Engineer: The target is a four-helix bundle copper-binding protein from Niabella: METFGNRMAELLNRCAAVCDHCAAACLKEKEVELLAACIEADMACAAVCRTTALLLELGIGEQNALLLCAEVCKHCADECNKHEHDHCRACTEICNECAVECGQSAVA

The starting nanobody, numbered sequentially along its chain, is: QVQLQESGGGLVQAGGSLRLSCKASGISVSEAMMTWYRQAPGKERELVALITSSDEPNTVDSVKGRFTISRDNVQNTVYLEMNNLKPEDTAVYYCNAISVRRFGKYWGQGTQVTVSS

Predicted starting complex, target first:
Amino acid sequence: METFGNRMAELLNRCAAVCDHCAAACLKEKEVELLAACIEADMACAAVCRTTALLLELGIGEQNALLLCAEVCKHCADECNKHEHDHCRACTEICNECAVECGQSAVA
Amino acid sequence: QVQLQESGGGLVQAGGSLRLSCKASGISVSEAMMTWYRQAPGKERELVALITSSDEPNTVDSVKGRFTISRDNVQNTVYLEMNNLKPEDTAVYYCNAISVRRFGKYWGQGTQVTVSS
């Protein structure tokens, strides 16, 4: 059952995976205590993105999920953007994309 | 304590304009997603417009081109500029904030907009 929601769900799941990767990579860095806020944001963003993707597939609560997801993704992008690691830059990029797409989808 | 206070509502003729204001305290409008909702009598509350923390505005199709959402971080205030108003825009308008940092969703008490034909 392919719909326009499938493309959004694919973005959300990809964002979640990048956030999980970023959190795991942050834990291996020497300066890990300086990355604590980034790790926390990554974990929250991954959880909300996966939940939002599920709710879009179920057709339940889409607008509210997208609004929350947009804000969580923006927060995560801002936290990751404070750091120069490759995994933080990758997370910043996809979370910014996800935040924009969620906000646009919430009003559609 | 977070408080959102709407103002600027009133009675206006069709085709007229109003600007709604949402003054925030206890939360920075620059660190939250700010939204406007409306609720017409007997209807469910519906999203009208939002502005992200990156200043990206979005509006629903029914008001696109007529309504503009904006934010003033110095005054800690969000605006909804409403032009070419129609009777179907008659509703109570609510300001809303979603904040990850505060782990909360906050509502104002609403301001009435009435558009007469």

Analyst: All structures and effects here are computed predictions, with no lab measurement behind them.

Engineer: The first mutant pairs L50R in the nanobody's CDR2 with I98Y in CDR3. L50 rests against target V107, and I98 against target L67 and E71. What happens?

Analyst: Predicted binding is reduced, and no reliable pose emerges. Adding charge at one greasy contact and bulk at another could each hurt, but this pair can't separate them.

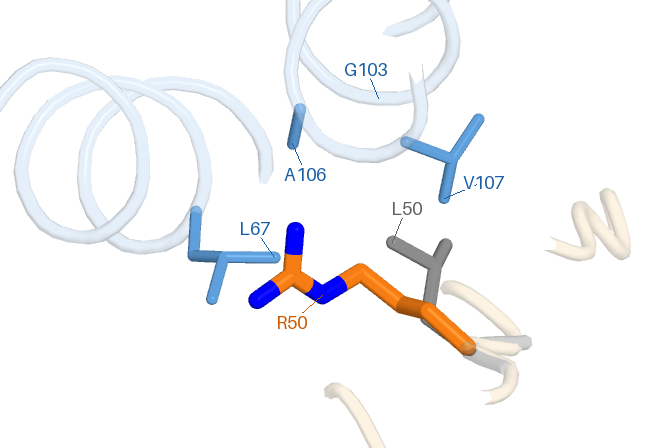
L50R laid onto the earlier pose near target L67 and V107, with the old side chain gray, the new one orange and target residues blue. Here and below, any dashes link polar atoms that lie close in one sampled model; only those that persist from model to model count as bonds in the text.

Engineer: What about N58F in CDR2, where the asparagine lies against target Q104 and V107?

Analyst: That reduces predicted binding and leaves the placement uncertain. The ring may not fit the way this design sits.

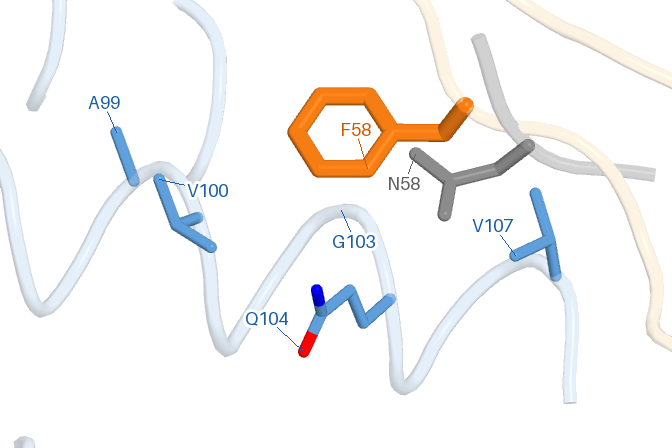
N58F beside target V100, Q104 and V107.

Engineer: Next come L50I and R101W. L50 touches target V107, while R101 in CDR3 only grazes target H75 and E79.

Analyst: Predicted binding is reduced, with no trustworthy complex to inspect. Isoleucine's early branching or tryptophan's bulk could be responsible.

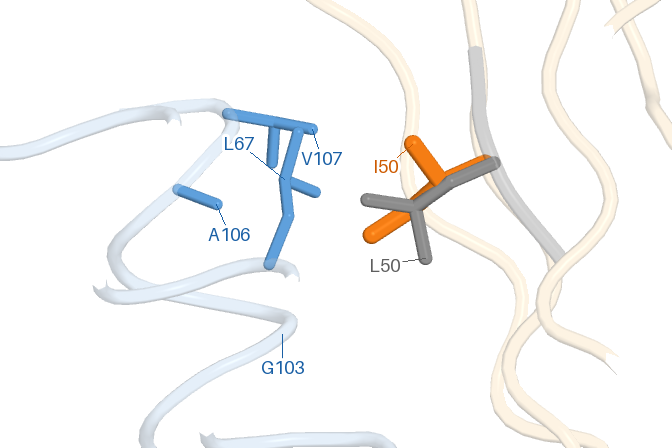
L50I near target L67 and V107.

Engineer: And L50R alone, replacing that leucine against target V107?

Analyst: The pose is again uncertain, and predicted binding is reduced. So this swap is harmful even without I98Y, probably because a long, charged side chain suits a nonpolar patch poorly.

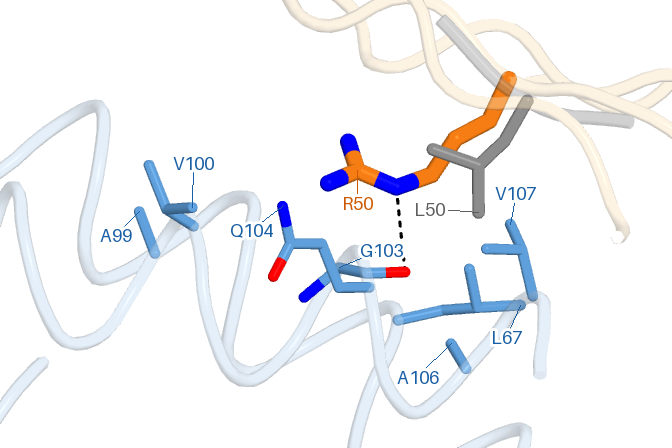
L50R among target L67, G103 and V107.

Engineer: S53 in CDR2 brushes target E71 and K74. How does S53M do?

Analyst: It reduces predicted binding and yields no dependable pose. Methionine is longer and has no hydroxyl to offer those charged neighbours.

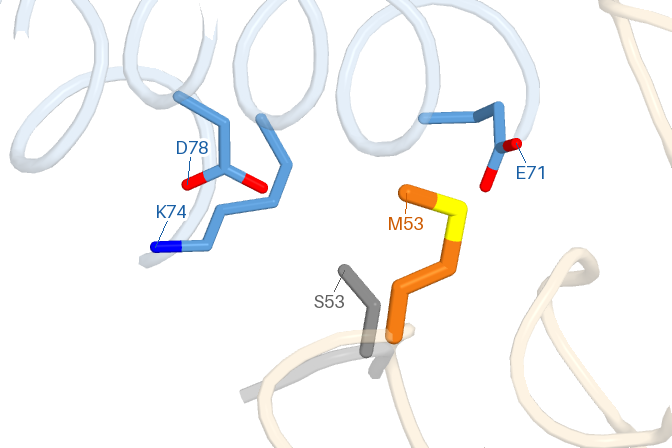
S53M near target E71, K74 and D78.

Engineer: And S53V, at the same light contact?

Analyst: Predicted binding is reduced here too, without a clear placement. Even a compact hydrophobe fares badly, suggesting that serine's small size or polarity matters.

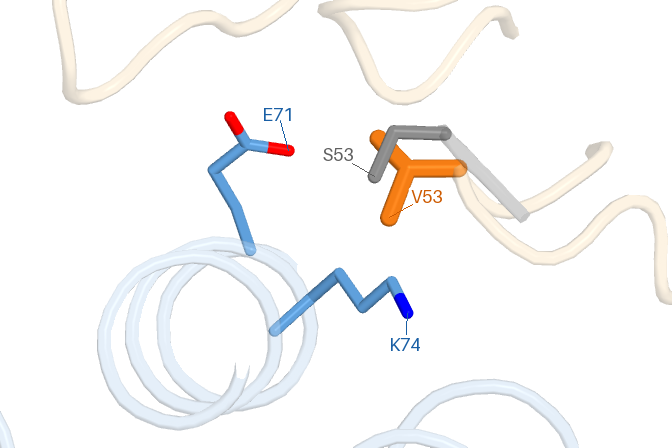
S53V beside target E71 and K74.

Engineer: What does R101T do, given the arginine's faint contact with target H75 and E79?

Analyst: Predicted binding is essentially unchanged. Threonine still skims H75, so the arginine seems to contribute little in this pose. The starting design remains the running best.

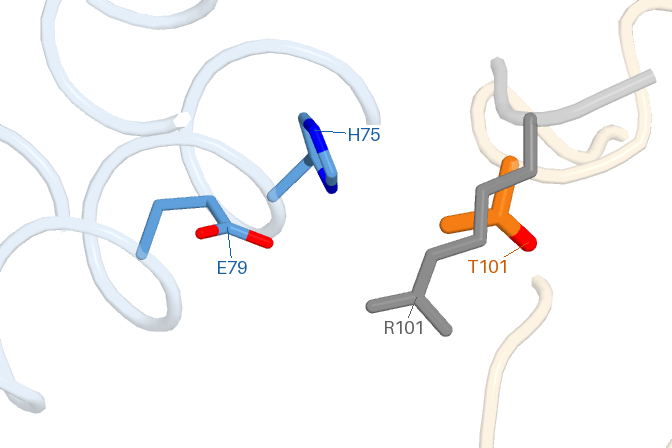
R101T near target H75 and E79.

Engineer: Now M33Y in CDR1. Methionine lies against target L67 and A70, and its backbone hydrogen-bonds to target E71.

Analyst: The swap reduces predicted binding, and the complex can't be placed with confidence. A rigid ring may need more room than this helix face allows.

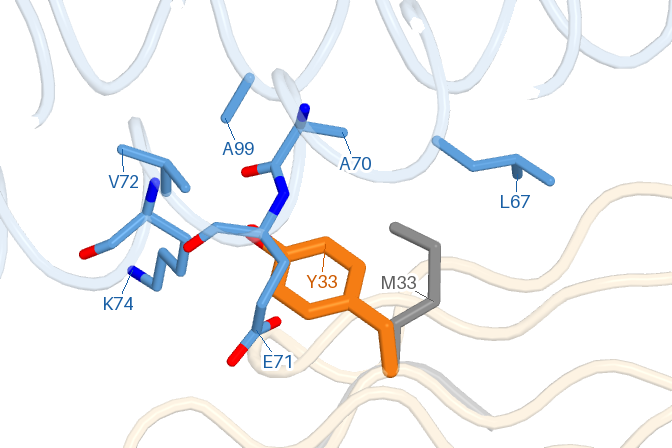
M33Y laid onto the earlier pose near target L67, A70 and E71.

Engineer: T52 in CDR2 has no consistent contact with the target. What comes of T52L?

Analyst: Predicted binding is improved. Leucine reaches target A99, plausibly covering nonpolar surface that the shorter threonine leaves exposed. This mutant becomes the running best.

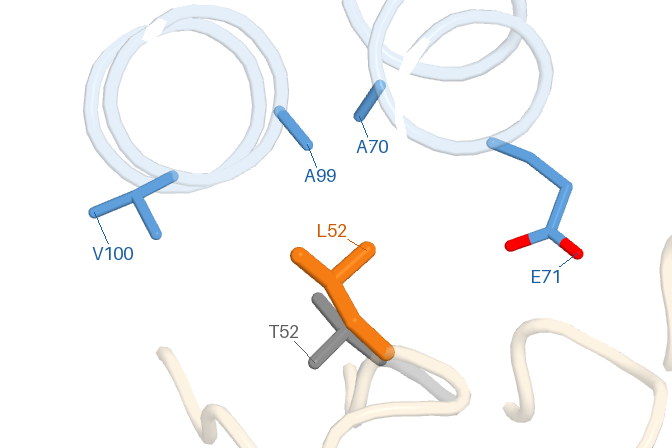
T52L near target A70, E71 and A99.

Engineer: On that background, what about M33G? The methionine now leans on target L67 and E71.

Analyst: Predicted binding is greatly improved. G33 makes a backbone hydrogen bond to E71, and the nanobody's S53 gains both backbone and side-chain hydrogen bonds to that glutamate. L52 trades target A99 for L67. Removing the side chain probably lets the loops settle closer, which would also fit tyrosine's poor showing. The running best now carries T52L and M33G.

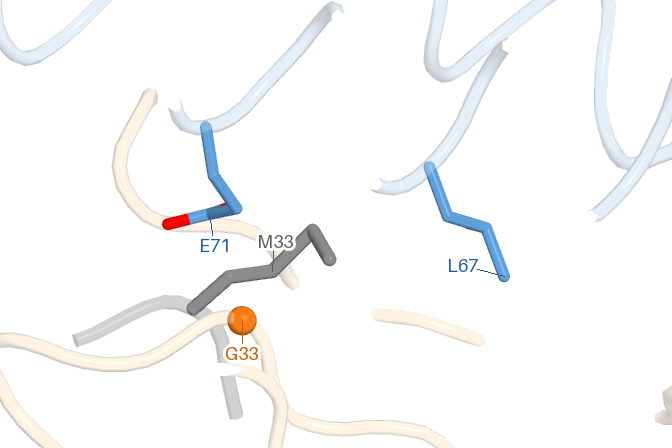
M33G beside target L67 and E71.

Engineer: Next is S54G in CDR2, where serine lightly touches target K74, A99 and V100.

Analyst: Predicted binding is reduced. Glycine keeps only a faint contact with K74. The nanobody's L47 and L50 pick up target L67, L50 leaves V107, L52 moves from L67 to A70, and S53 stops resting on K74. Extra loop flexibility may carry a cost, though these contacts don't establish it.

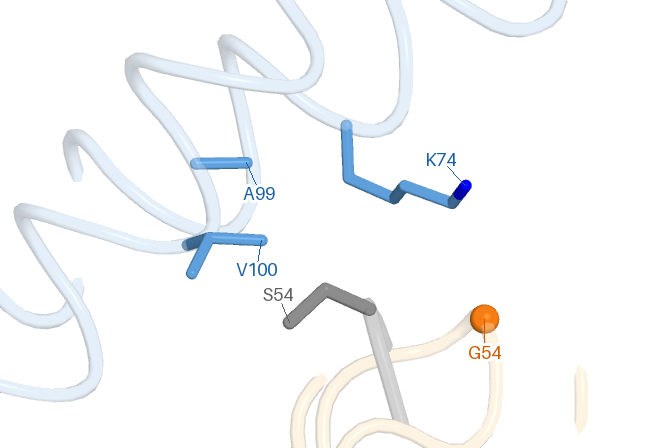
S54G near target K74, A99 and V100.

Engineer: How does N58F fare in the current running best? Asparagine still sits on target Q104 and V107.

Analyst: This time predicted binding is about unchanged. The ring spreads across target V100, G103, Q104 and V107, and the nanobody's other contacts shift as they do with S54G. The reshaped interface apparently accommodates phenylalanine, but the running best stays as it is.

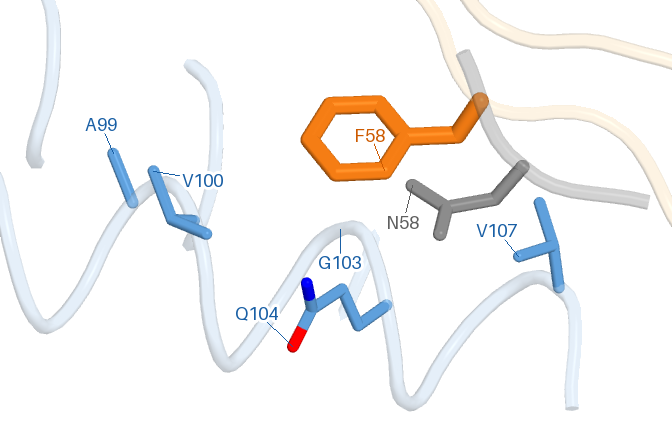
N58F with target V100, G103, Q104 and V107.

Engineer: And S28T in CDR1, where serine makes no lasting target contact?

Analyst: It leaves predicted binding much the same. Threonine makes no stable contact either, so its extra methyl probably has nothing to act on. It isn't kept.

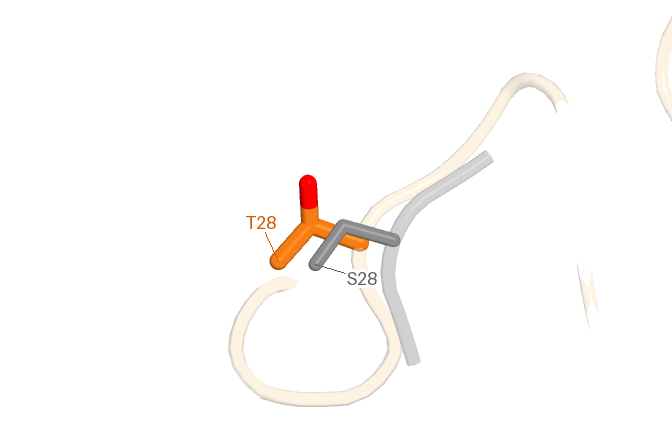
S28T, with no target residue close enough to be drawn.

Engineer: What about S53Q? Serine now bonds to target E71 through backbone and side chain, and rests against target K74.

Analyst: Predicted binding is sharply reduced. Glutamine still hydrogen-bonds to E71 and touches K74, but S53's backbone bond is gone and L52 loses target L67. Together with methionine and valine, this suggests that the site needs serine's compactness, and polarity alone won't do.

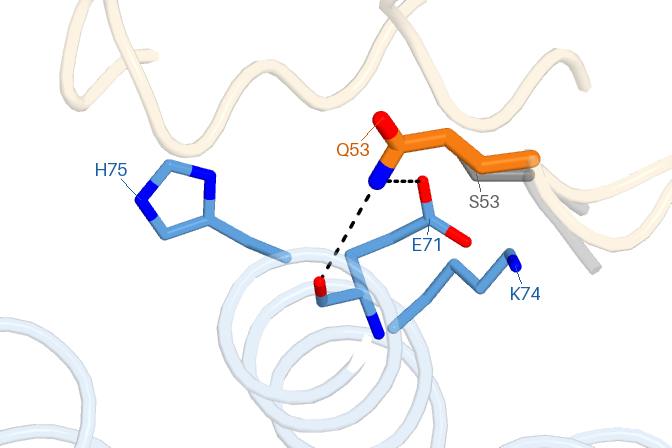
S53Q beside target E71, K74 and H75.

Engineer: Another mutant combines G33K with K105M in CDR3. G33's backbone bonds to target E71, and K105 hydrogen-bonds to target N64.

Analyst: Predicted binding is greatly reduced, with no credible pose. Lysine may refill the space that glycine opens, and methionine can't reproduce K105's hydrogen bond. Either could account for the loss.

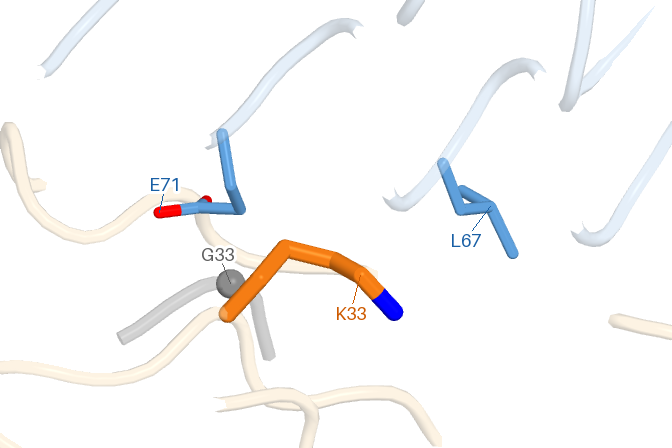
G33K near target L67 and E71.

Engineer: What about S54G and N58F together? S54 grazes target K74, A99 and V100, and N58 contacts Q104 and V107.

Analyst: Together they improve predicted binding, although on this background S54G alone reduces it and N58F alone makes little difference. F58 covers target V100, G103, Q104 and V107, G54 skims K74, and the leucines rearrange as before. Perhaps a more flexible loop seats the ring better, but the contacts resemble those of the single mutants and don't explain the gain. Both swaps join the running best.

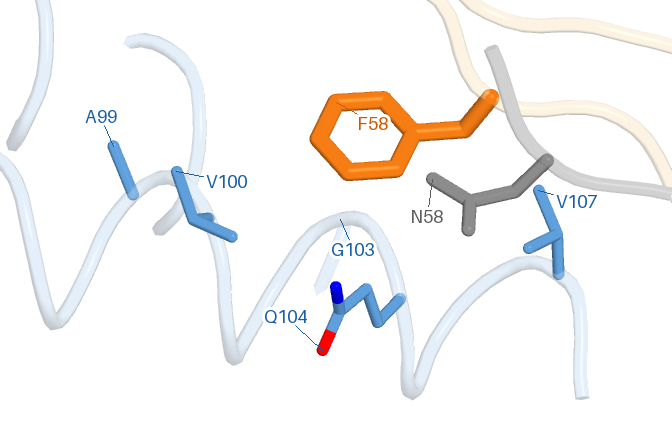
N58F near target V100, G103, Q104 and V107.

Engineer: Now L52W with R101T. L52 nestles against target A70, E71, K74 and A99, and R101 here forms a salt bridge with target E40.

Analyst: Predicted binding is strongly reduced, and no convincing pose remains. Tryptophan may overfill leucine's site. R101T is tolerated in the starting design, but here it removes a salt bridge, so neither swap can be singled out.

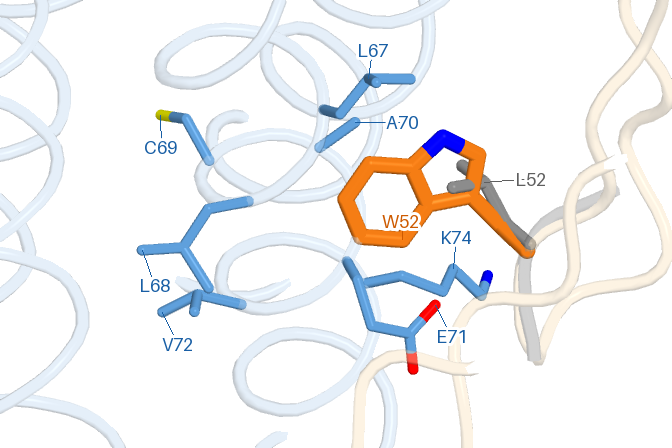
L52W laid onto the earlier pose near target L67, A70, E71 and K74.

Engineer: Which design comes out best overall?

Analyst: The one carrying M33G, T52L, S54G and N58F. Its modelled interface is confident, and predicted binding is greatly improved over the start.

Its sequence is: QVQLQESGGGLVQAGGSLRLSCKASGISVSEAGMTWYRQAPGKERELVALILSGDEPFTVDSVKGRFTISRDNVQNTVYLEMNNLKPEDTAVYYCNAISVRRFGKYWGQGTQVTVSS

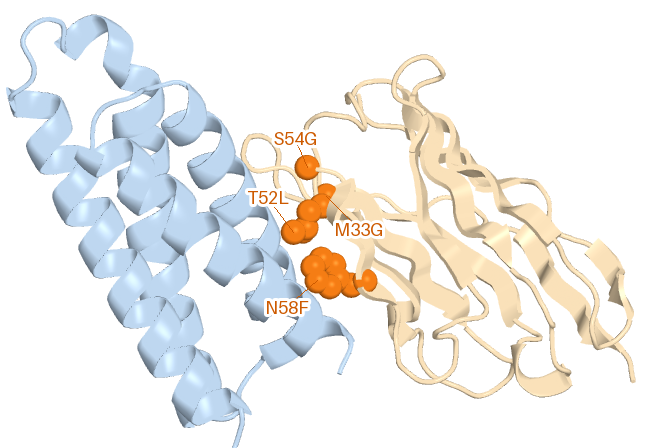
The final complex, with the target pale blue, the nanobody pale orange and side chains that differ from the start as orange spheres.

Engineer: So what does this target want from a binder?

Analyst: The predictions favor a close approach to target E71, with glycine at nanobody position 33 and serine at 53 supplying hydrogen bonds. Around that they favor medium-sized hydrophobes: the nanobody's L47, L50 and I98 on target L67, L52 between A70 and A99, V60 on V107, and V100 on V72 and H75. Phenylalanine at 58 covers the target's V100 to V107 patch, but helps only alongside glycine at 54. Nanobody E56 and R101 form salt bridges with target K74 and E40, though the worth of those bridges isn't isolated.

The predictions argue against bulk at 33, anything larger than serine at 53, and arginine at 50. Large aromatics at 52 and 98 are suspect, but appear only alongside other swaps.